Interviewer: What surface of the target, a YXWGXW repeat-containing protein, does this minibinder cover?

Designer: A largely hydrophobic stretch near the N-terminus, plus a patch with a tryptophan and two arginines. Every structure and outcome here is computed, not measured in a lab.

Interviewer: The target is MLKKTVPLALLLLIGSAAAEAQVAIRIGPPAPIVERYGPPPRPGYVWQSGYHRWNGRRYVWTAGHWGRPPRPGATWVPGDYDHRGDGYYFHRGYWR

The starting binder, our first incumbent, is SPEEELQDEIDKLLFKAVASLLGSSGLSKKDKEEFKKKIKNVINDEKLYSADMLKIYLEIAAKIAAQ

Computed backbone of the complex, before any changes:
């Protein structure tokens, strides 16, 4: 594993520079995956769509799931990324 | 596994170093956008993360030095 990666000396240099520098670049998520989820497991359950989560080095898809509305007529607003100024900011989903 | 966890942490540090180098550089907006596209391709590809990201780091450093 390590033989196919960064040599130790270069890793130490990269680590030192990263510790001192401000991170100014933001890379946005890929397009959301269109999920196939079948019928709800119980009446009234709503599909809460998945999203890409940044894990420190790449976006990882977090699958959606069924959820029960907290009140009659509530609708799910999916989580989304805002592109503002210096980066992409995730707003988690909520019931409206 | 411990080896996978170590590689994951190395890759996180490598990304941070690449982003920091590019972001703090005096490179033109055009050059920065070209490198961002390369970085995005690595992030979206499940193969050769460390090698490709290191290559991008060295390319950025070389471009800075050529100014």
């Amino acid at each position: 594993m390590l033989k196919k990666t960064v040599p130790l000396a270069l890793l130490l240099l990269i680590g030192s520079a990263a510790a001192e520098a401000q991170v100014a670049i933001r890379i946005g998520p890929p397009a959301p995956i269109v999920e196939r989820y079948g019928p709800p497991p119980r009446p009234g359950y709503v599909w809460q769509s998945g999203y890409h989560r940044w894990n420190g080095r790449r976006y990882v898809w977090t699958a959606g799931h069924w959820g029960r509305p907290p009140r009659p007529g509530a609708t799910w607003v999916p989580g989304d990324y805002d592109h503002r100024g210096d980066g992409y900011y995730f707003h988690r989903g909520y019931w409206r | 596994s411990p080896e996978e966890e170590l590689q994951d942490e190395i890759d996180k540090l490598l990304f941070k170093a690449v982003a920091s180098l590019l972001g703090s550089s005096g490179l033109s907006k055009k050059d920065k956008e070209e490198f961002k596209k390369k970085i995005k391709n690595v992030i979206n590809d499940e193969k050769l993360y460390s090698a490709d990201m290191l290559k991008i780091y060295l390319e950025i450093a070389a471009k800075i030095a050529a100014q």

Is Glu46Asp predicted to improve its affinity?

Designer: No, it's far poorer. The binder's loop residue Glu46 forms a salt bridge with target Arg58, and the variant has no reliable placement. Shorter aspartate may not reach in this arrangement.

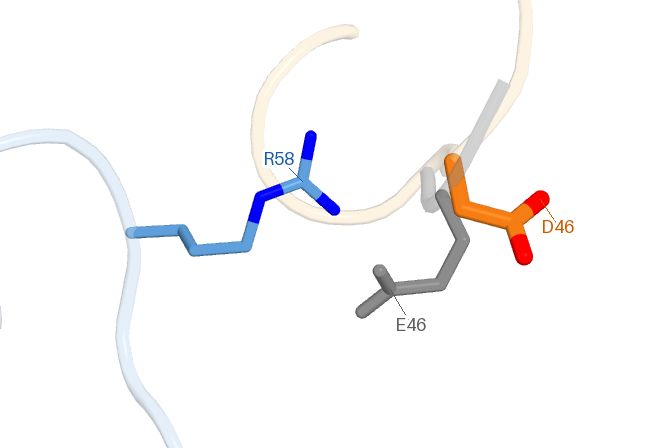
Glu46Asp overlaid on the earlier pose near target Arg58, with the old side chain gray, the new orange and the target blue. The close-ups each come from a single predicted structure, whose polar contacts are dashed; the text goes by what most predictions agree on, which may be fewer bonds.

Interviewer: Is predicted binding better after Phe15Leu + Ser20Ala + Tyr49Asp?

Designer: Much worse. On the binder's first helix, Phe15 rests against target Trp54; on its third, Tyr49 hydrogen-bonds to target Arg57's backbone. Losing both rings may explain why docking becomes uncertain.

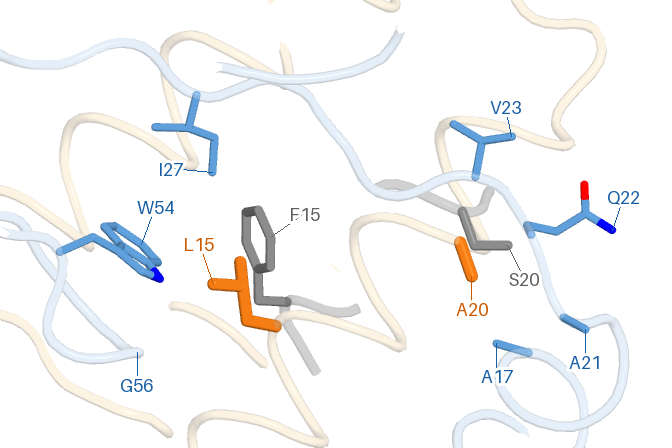
Phe15Leu and Ser20Ala near target Ala21, Gln22 and Trp54.

Interviewer: Is Asn44Ser modelled as tighter or looser?

Designer: Far looser, with no dependable pose. Binder Asn44, on the second helix, only grazes target Pro30, so the contacts don't explain it.

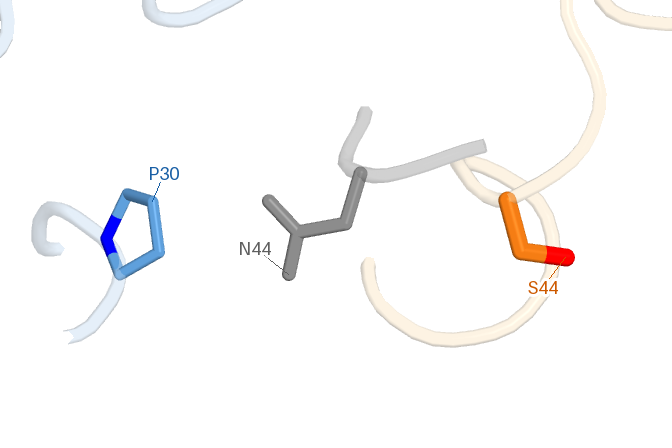
Asn44Ser overlaid on the earlier pose beside target Pro30.

Interviewer: What's the computed verdict on Lys40Ser?

Designer: Favorable: stronger binding, and a new incumbent. On the second helix, Lys40 leans on target Ile27, which serine merely brushes. Binder Ala19 gains a backbone hydrogen bond with target Ile25, so removing a long, charged side chain may let this hydrophobic stretch settle.

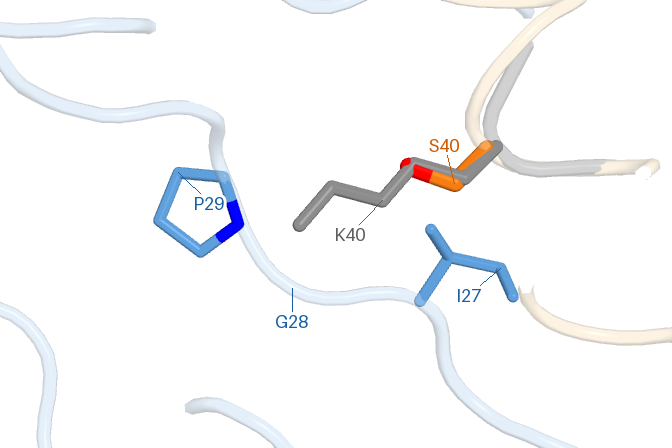
Lys40Ser beside target Ile27.

Interviewer: Do the predictions support keeping Leu13Met + Gly23Lys + Lys36Gly?

Designer: No, they show far weaker binding and no settled pose. Glycine removes binder Lys36's packing against target Ile27 and may loosen the second helix, while Gly23Lys puts charge near hydrophobic target residues.

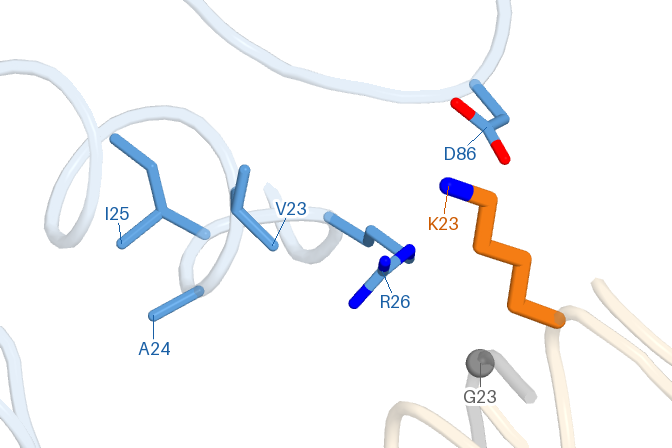
Gly23Lys near target Val23, Ala24 and Ile25.

Interviewer: Any predicted penalty from Lys12Gly + Phe15Leu + Ser20Ala?

Designer: A heavy one. Binder Lys12 lies against target Gly56 and Arg57, and Phe15 now touches target Ile27 as well as Trp54. Trimming both could explain the doubtful docking.

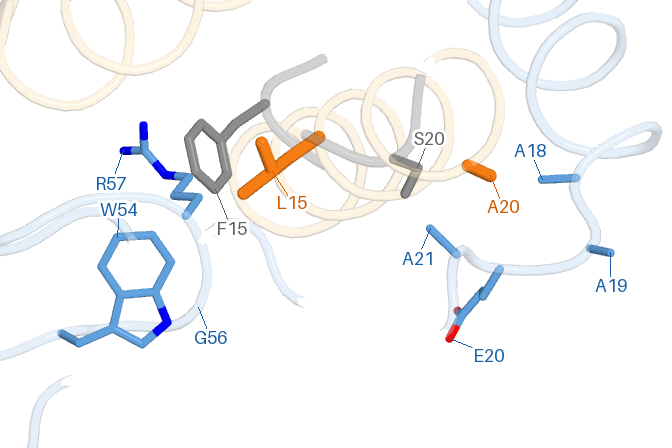
Ser20Ala and Phe15Leu near target Glu20 and Trp54.

Interviewer: Should we expect better affinity from Leu14Met + Ser20Met + Tyr57Leu?

Designer: No, far poorer, with no credible pose. Binder Leu14 and Tyr57 lack steady target contacts in the incumbent, and Ser20 only skims the surface, leaving the cause unclear.

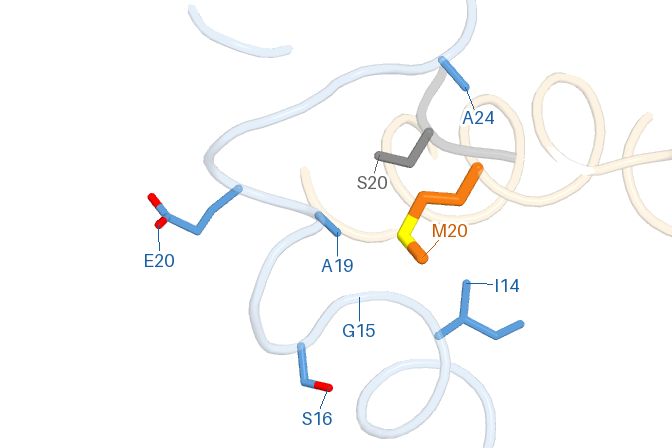
Ser20Met near target Glu20 and Ala24.

Interviewer: Does modelled binding improve with Lys12Glu + Asn44Gln + Lys47Leu?

Designer: It's much worse. Glutamate might seem suited to target Arg57, yet the placement becomes unreliable. Binder Lys12's packing there may matter, as may Asn44's, now against target Pro30.

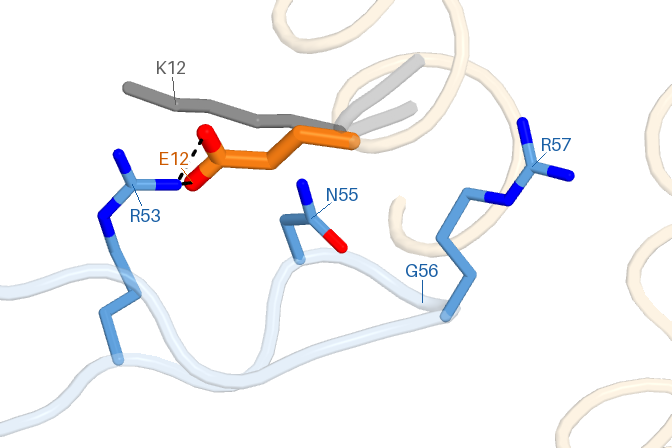
Lys12Glu near target Gly56 and Arg57.

Interviewer: Tighter or looser, by prediction, with Leu13Thr + Leu22Phe + Ile43Leu?

Designer: Much looser, with no firm docking. Binder Leu22 meets target Ile25, while Ile43, on the second helix, nestles among target Ile27, Trp54 and Tyr59. Shape may matter as much as hydrophobicity.

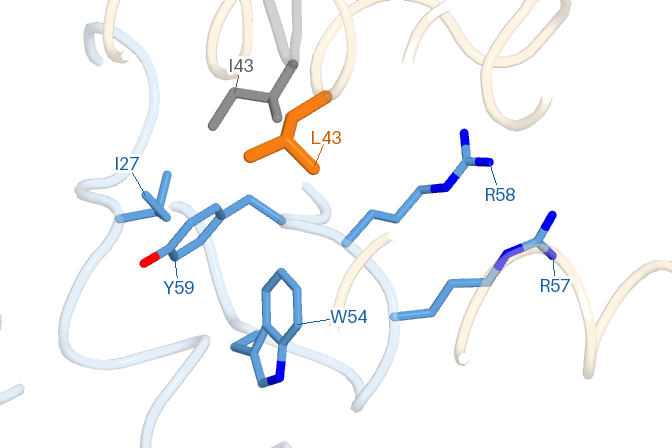
Ile43Leu among target Ile27, Trp54 and Tyr59.

Interviewer: And the computed verdict on Asp8Trp + Gly23Asp + Ile43Tyr?

Designer: Strongly unfavorable, without a trustworthy pose. Tryptophan cannot replace binder Asp8's salt bridge to target Arg57, and tyrosine may crowd the space Ile43 fills.

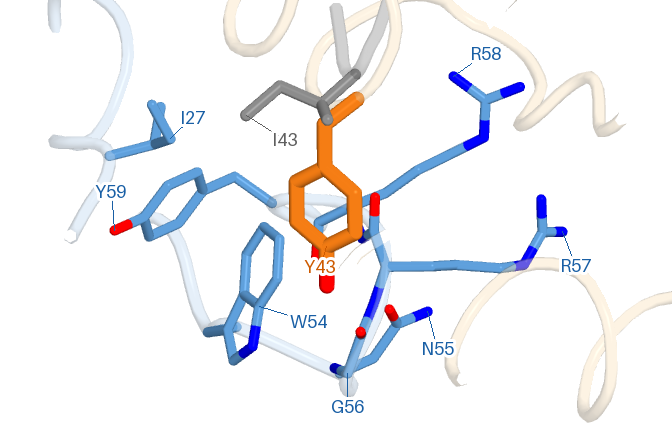
Ile43Tyr overlaid on the earlier pose near target Ile27, Trp54 and Tyr59.

Interviewer: Should Ser40Ala + Ile43Val + Asp45Gly go forward?

Designer: No, predicted binding falls sharply and the pose is unresolved. Binder Ser40 and Asp45 make little target contact. Valine may underfill Ile43's site, though this step doesn't isolate it.

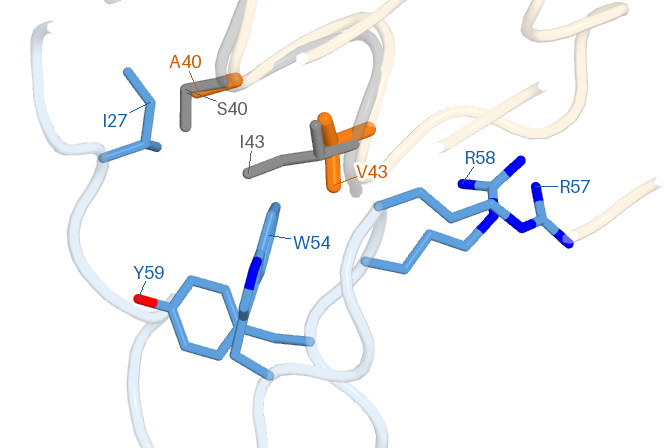
Ile43Val and Ser40Ala overlaid on the earlier pose near target Ile27 and Trp54.

Interviewer: Any modelled penalty from Leu13Ser + Phe15Leu + Ala17Val?

Designer: A large one, with no clear placement. Of these binder residues only Phe15 steadily contacts the target, so its missing ring is again a suspect.

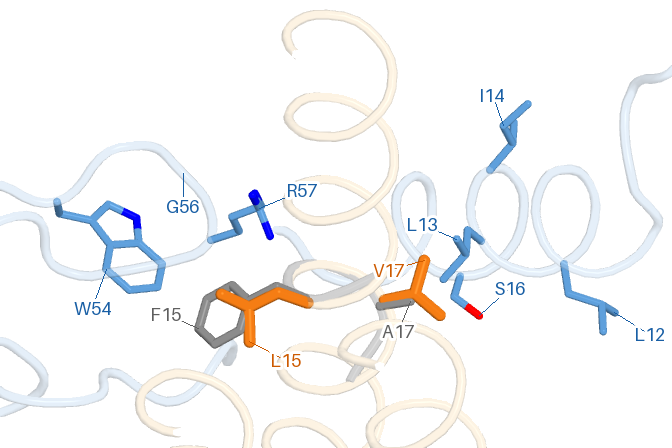
Phe15Leu and Ala17Val overlaid on the earlier pose near target Leu13 and Trp54.

Interviewer: Does Leu13Gln + Lys36Arg + Tyr57His beat the incumbent's computed affinity?

Designer: No, it's far poorer, and the docking is uncertain. Only binder Lys36 has a steady partner, target Ile27, and arginine keeps its charge. The contacts offer little explanation.

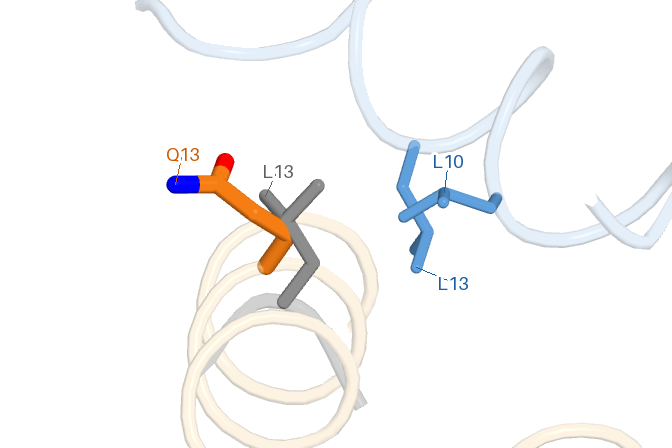
Leu13Gln near target Leu10 and Leu13.

Interviewer: Is binding expected to be better after Lys12Gln + Ser20Ala + Tyr49Asp?

Designer: Far worse, with no convincing pose. Binder Lys12 and Tyr49 both lie against target Arg57. Aspartate's complementary charge may be a poor substitute for tyrosine's reach and flat surface.

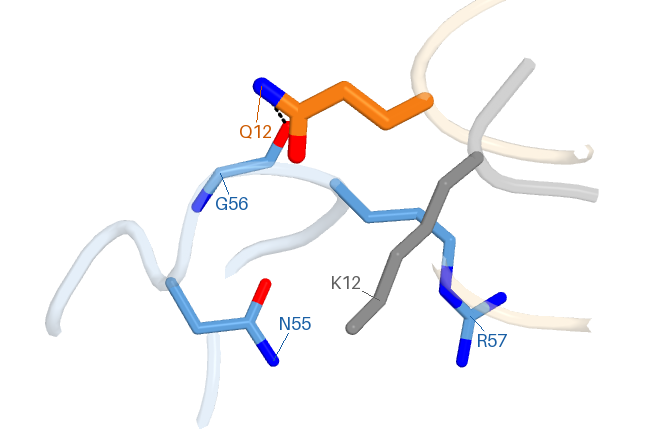
Lys12Gln near target Gly56 and Arg57.

Interviewer: Is Lys12Glu + Leu22Arg + Val42Ser predicted tighter or looser?

Designer: Far looser, with placement in doubt. Arginine puts charge where binder Leu22 meets target Ile25. Binder Val42 hydrogen-bonds to target Arg58 through its backbone, which serine could in principle preserve.

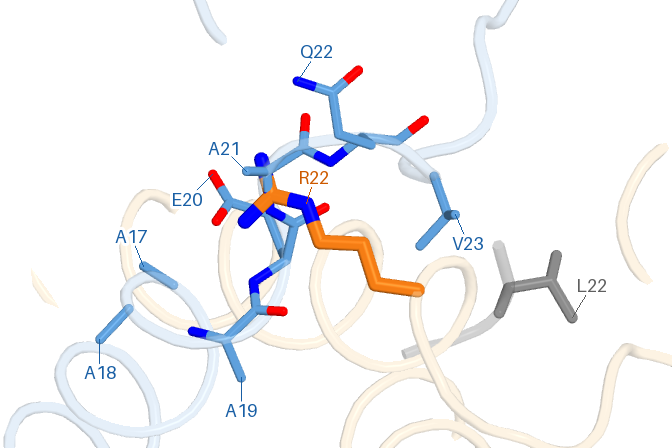
Leu22Arg overlaid on the earlier pose near target Ala21, Gln22 and Val23.

Interviewer: What's the modelled verdict on Tyr57Phe?

Designer: Unfavorable: weaker binding. On the third helix, phenylalanine reaches target Leu13, where tyrosine has no steady partner. But binder Phe15 loses target Ile27, and binder Ala19 loses its hydrogen bond to target Ile25. Those losses apparently outweigh the gain.

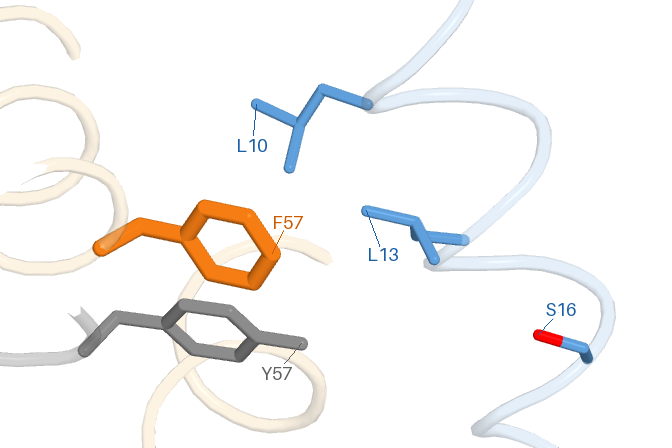
Tyr57Phe near target Leu10, Leu13 and Ser16.

Interviewer: Should Gly23Trp + Lys36Ile + Glu46Asp go forward?

Designer: Yes, predicted binding is far stronger, making this the incumbent. Where binder Gly23 hardly touches anything, tryptophan spreads across target Ala19, Gln22 and Arg26. Binder Ile36 meets target Arg26, where lysine met Ile27. Binder Asp46 forms salt bridges with target Arg57 and Arg58, whereas glutamate had come to only graze Arg58.

The pose shifts, giving up the contacts with target Ile25 while binder Phe15 gains target Glu20 and Val23. No single change earns the credit, and since Glu46Asp alone hurts the starting design, its effect seems to depend on context.

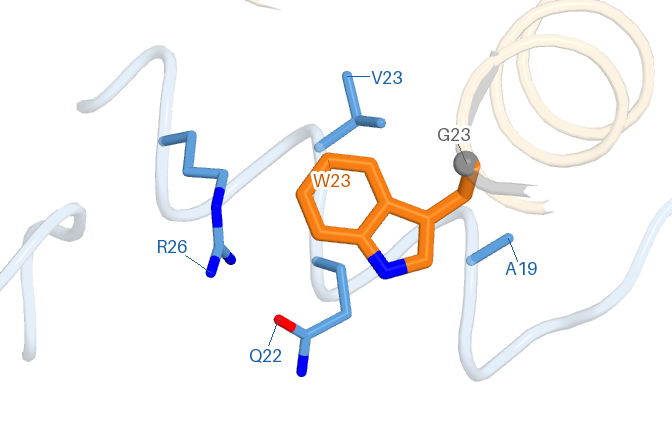
Gly23Trp near target Ala19, Gln22 and Arg26, with the old binder overlaid on the new pose.

Interviewer: Any predicted penalty from Asp11Phe + Trp23Ala + Asp46Glu?

Designer: A severe one, with no reliable pose. The step removes binder Asp11's salt bridge to target Arg57, strips away Trp23's broad surface and lengthens the acid at 46. Any of these could contribute.

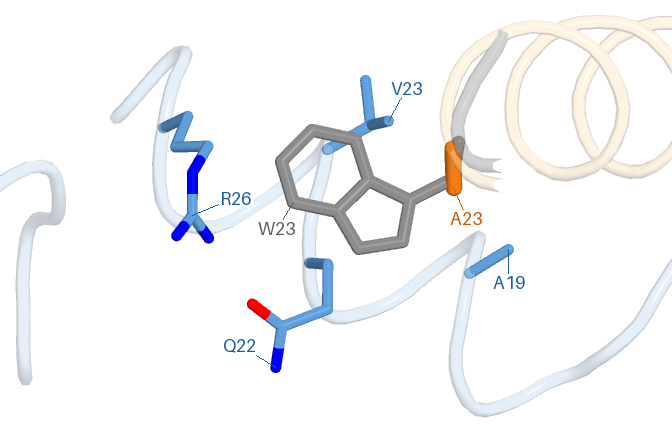
Trp23Ala overlaid on the earlier pose near target Ala19, Gln22 and Arg26.

Interviewer: Which design comes out best overall?

Designer: The one carrying Gly23Trp + Lys36Ile + Lys40Ser + Glu46Asp, with a confidently modelled interface and far better predicted binding than the start: SPEEELQDEIDKLLFKAVASLLWSSGLSKKDKEEFIKKISNVINDDKLYSADMLKIYLEIAAKIAAQ

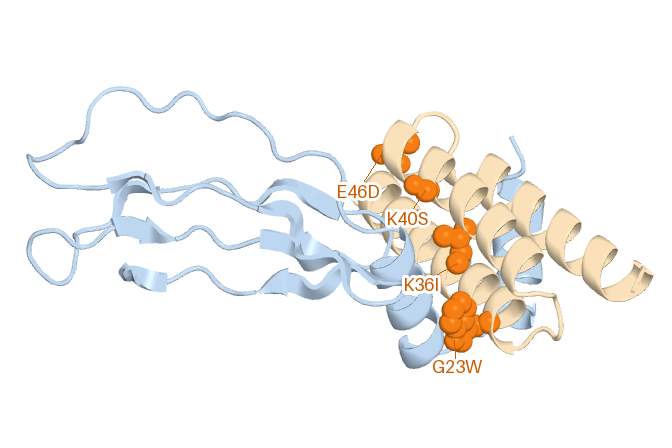
The final complex, target pale blue and binder pale orange, with side chains that differ from the start as orange spheres.

Interviewer: So what does this target want?

Designer: The predictions favor acids at binder positions 8, 11 and 46 facing target Arg57 and Arg58, with Lys12 and Tyr49 lying alongside Arg57. They favor hydrophobic packing from binder Phe15, Ile39 and Ile43 around target Ile27, with Phe15 and Ile43 also covering Trp54. Against the target's helix, the best design has a broad aromatic at 23, isoleucine at 36 and a small serine at 40, and only that serine's benefit is isolated.

Avoid shrinking the rings at binder positions 15, 23 and 49, reshaping Ile43, replacing Lys12 or removing the acids, though that evidence comes from combined changes. Even the mild Asn44Ser and Tyr57Phe lower predicted binding, so a residue with little target contact isn't automatically free to change.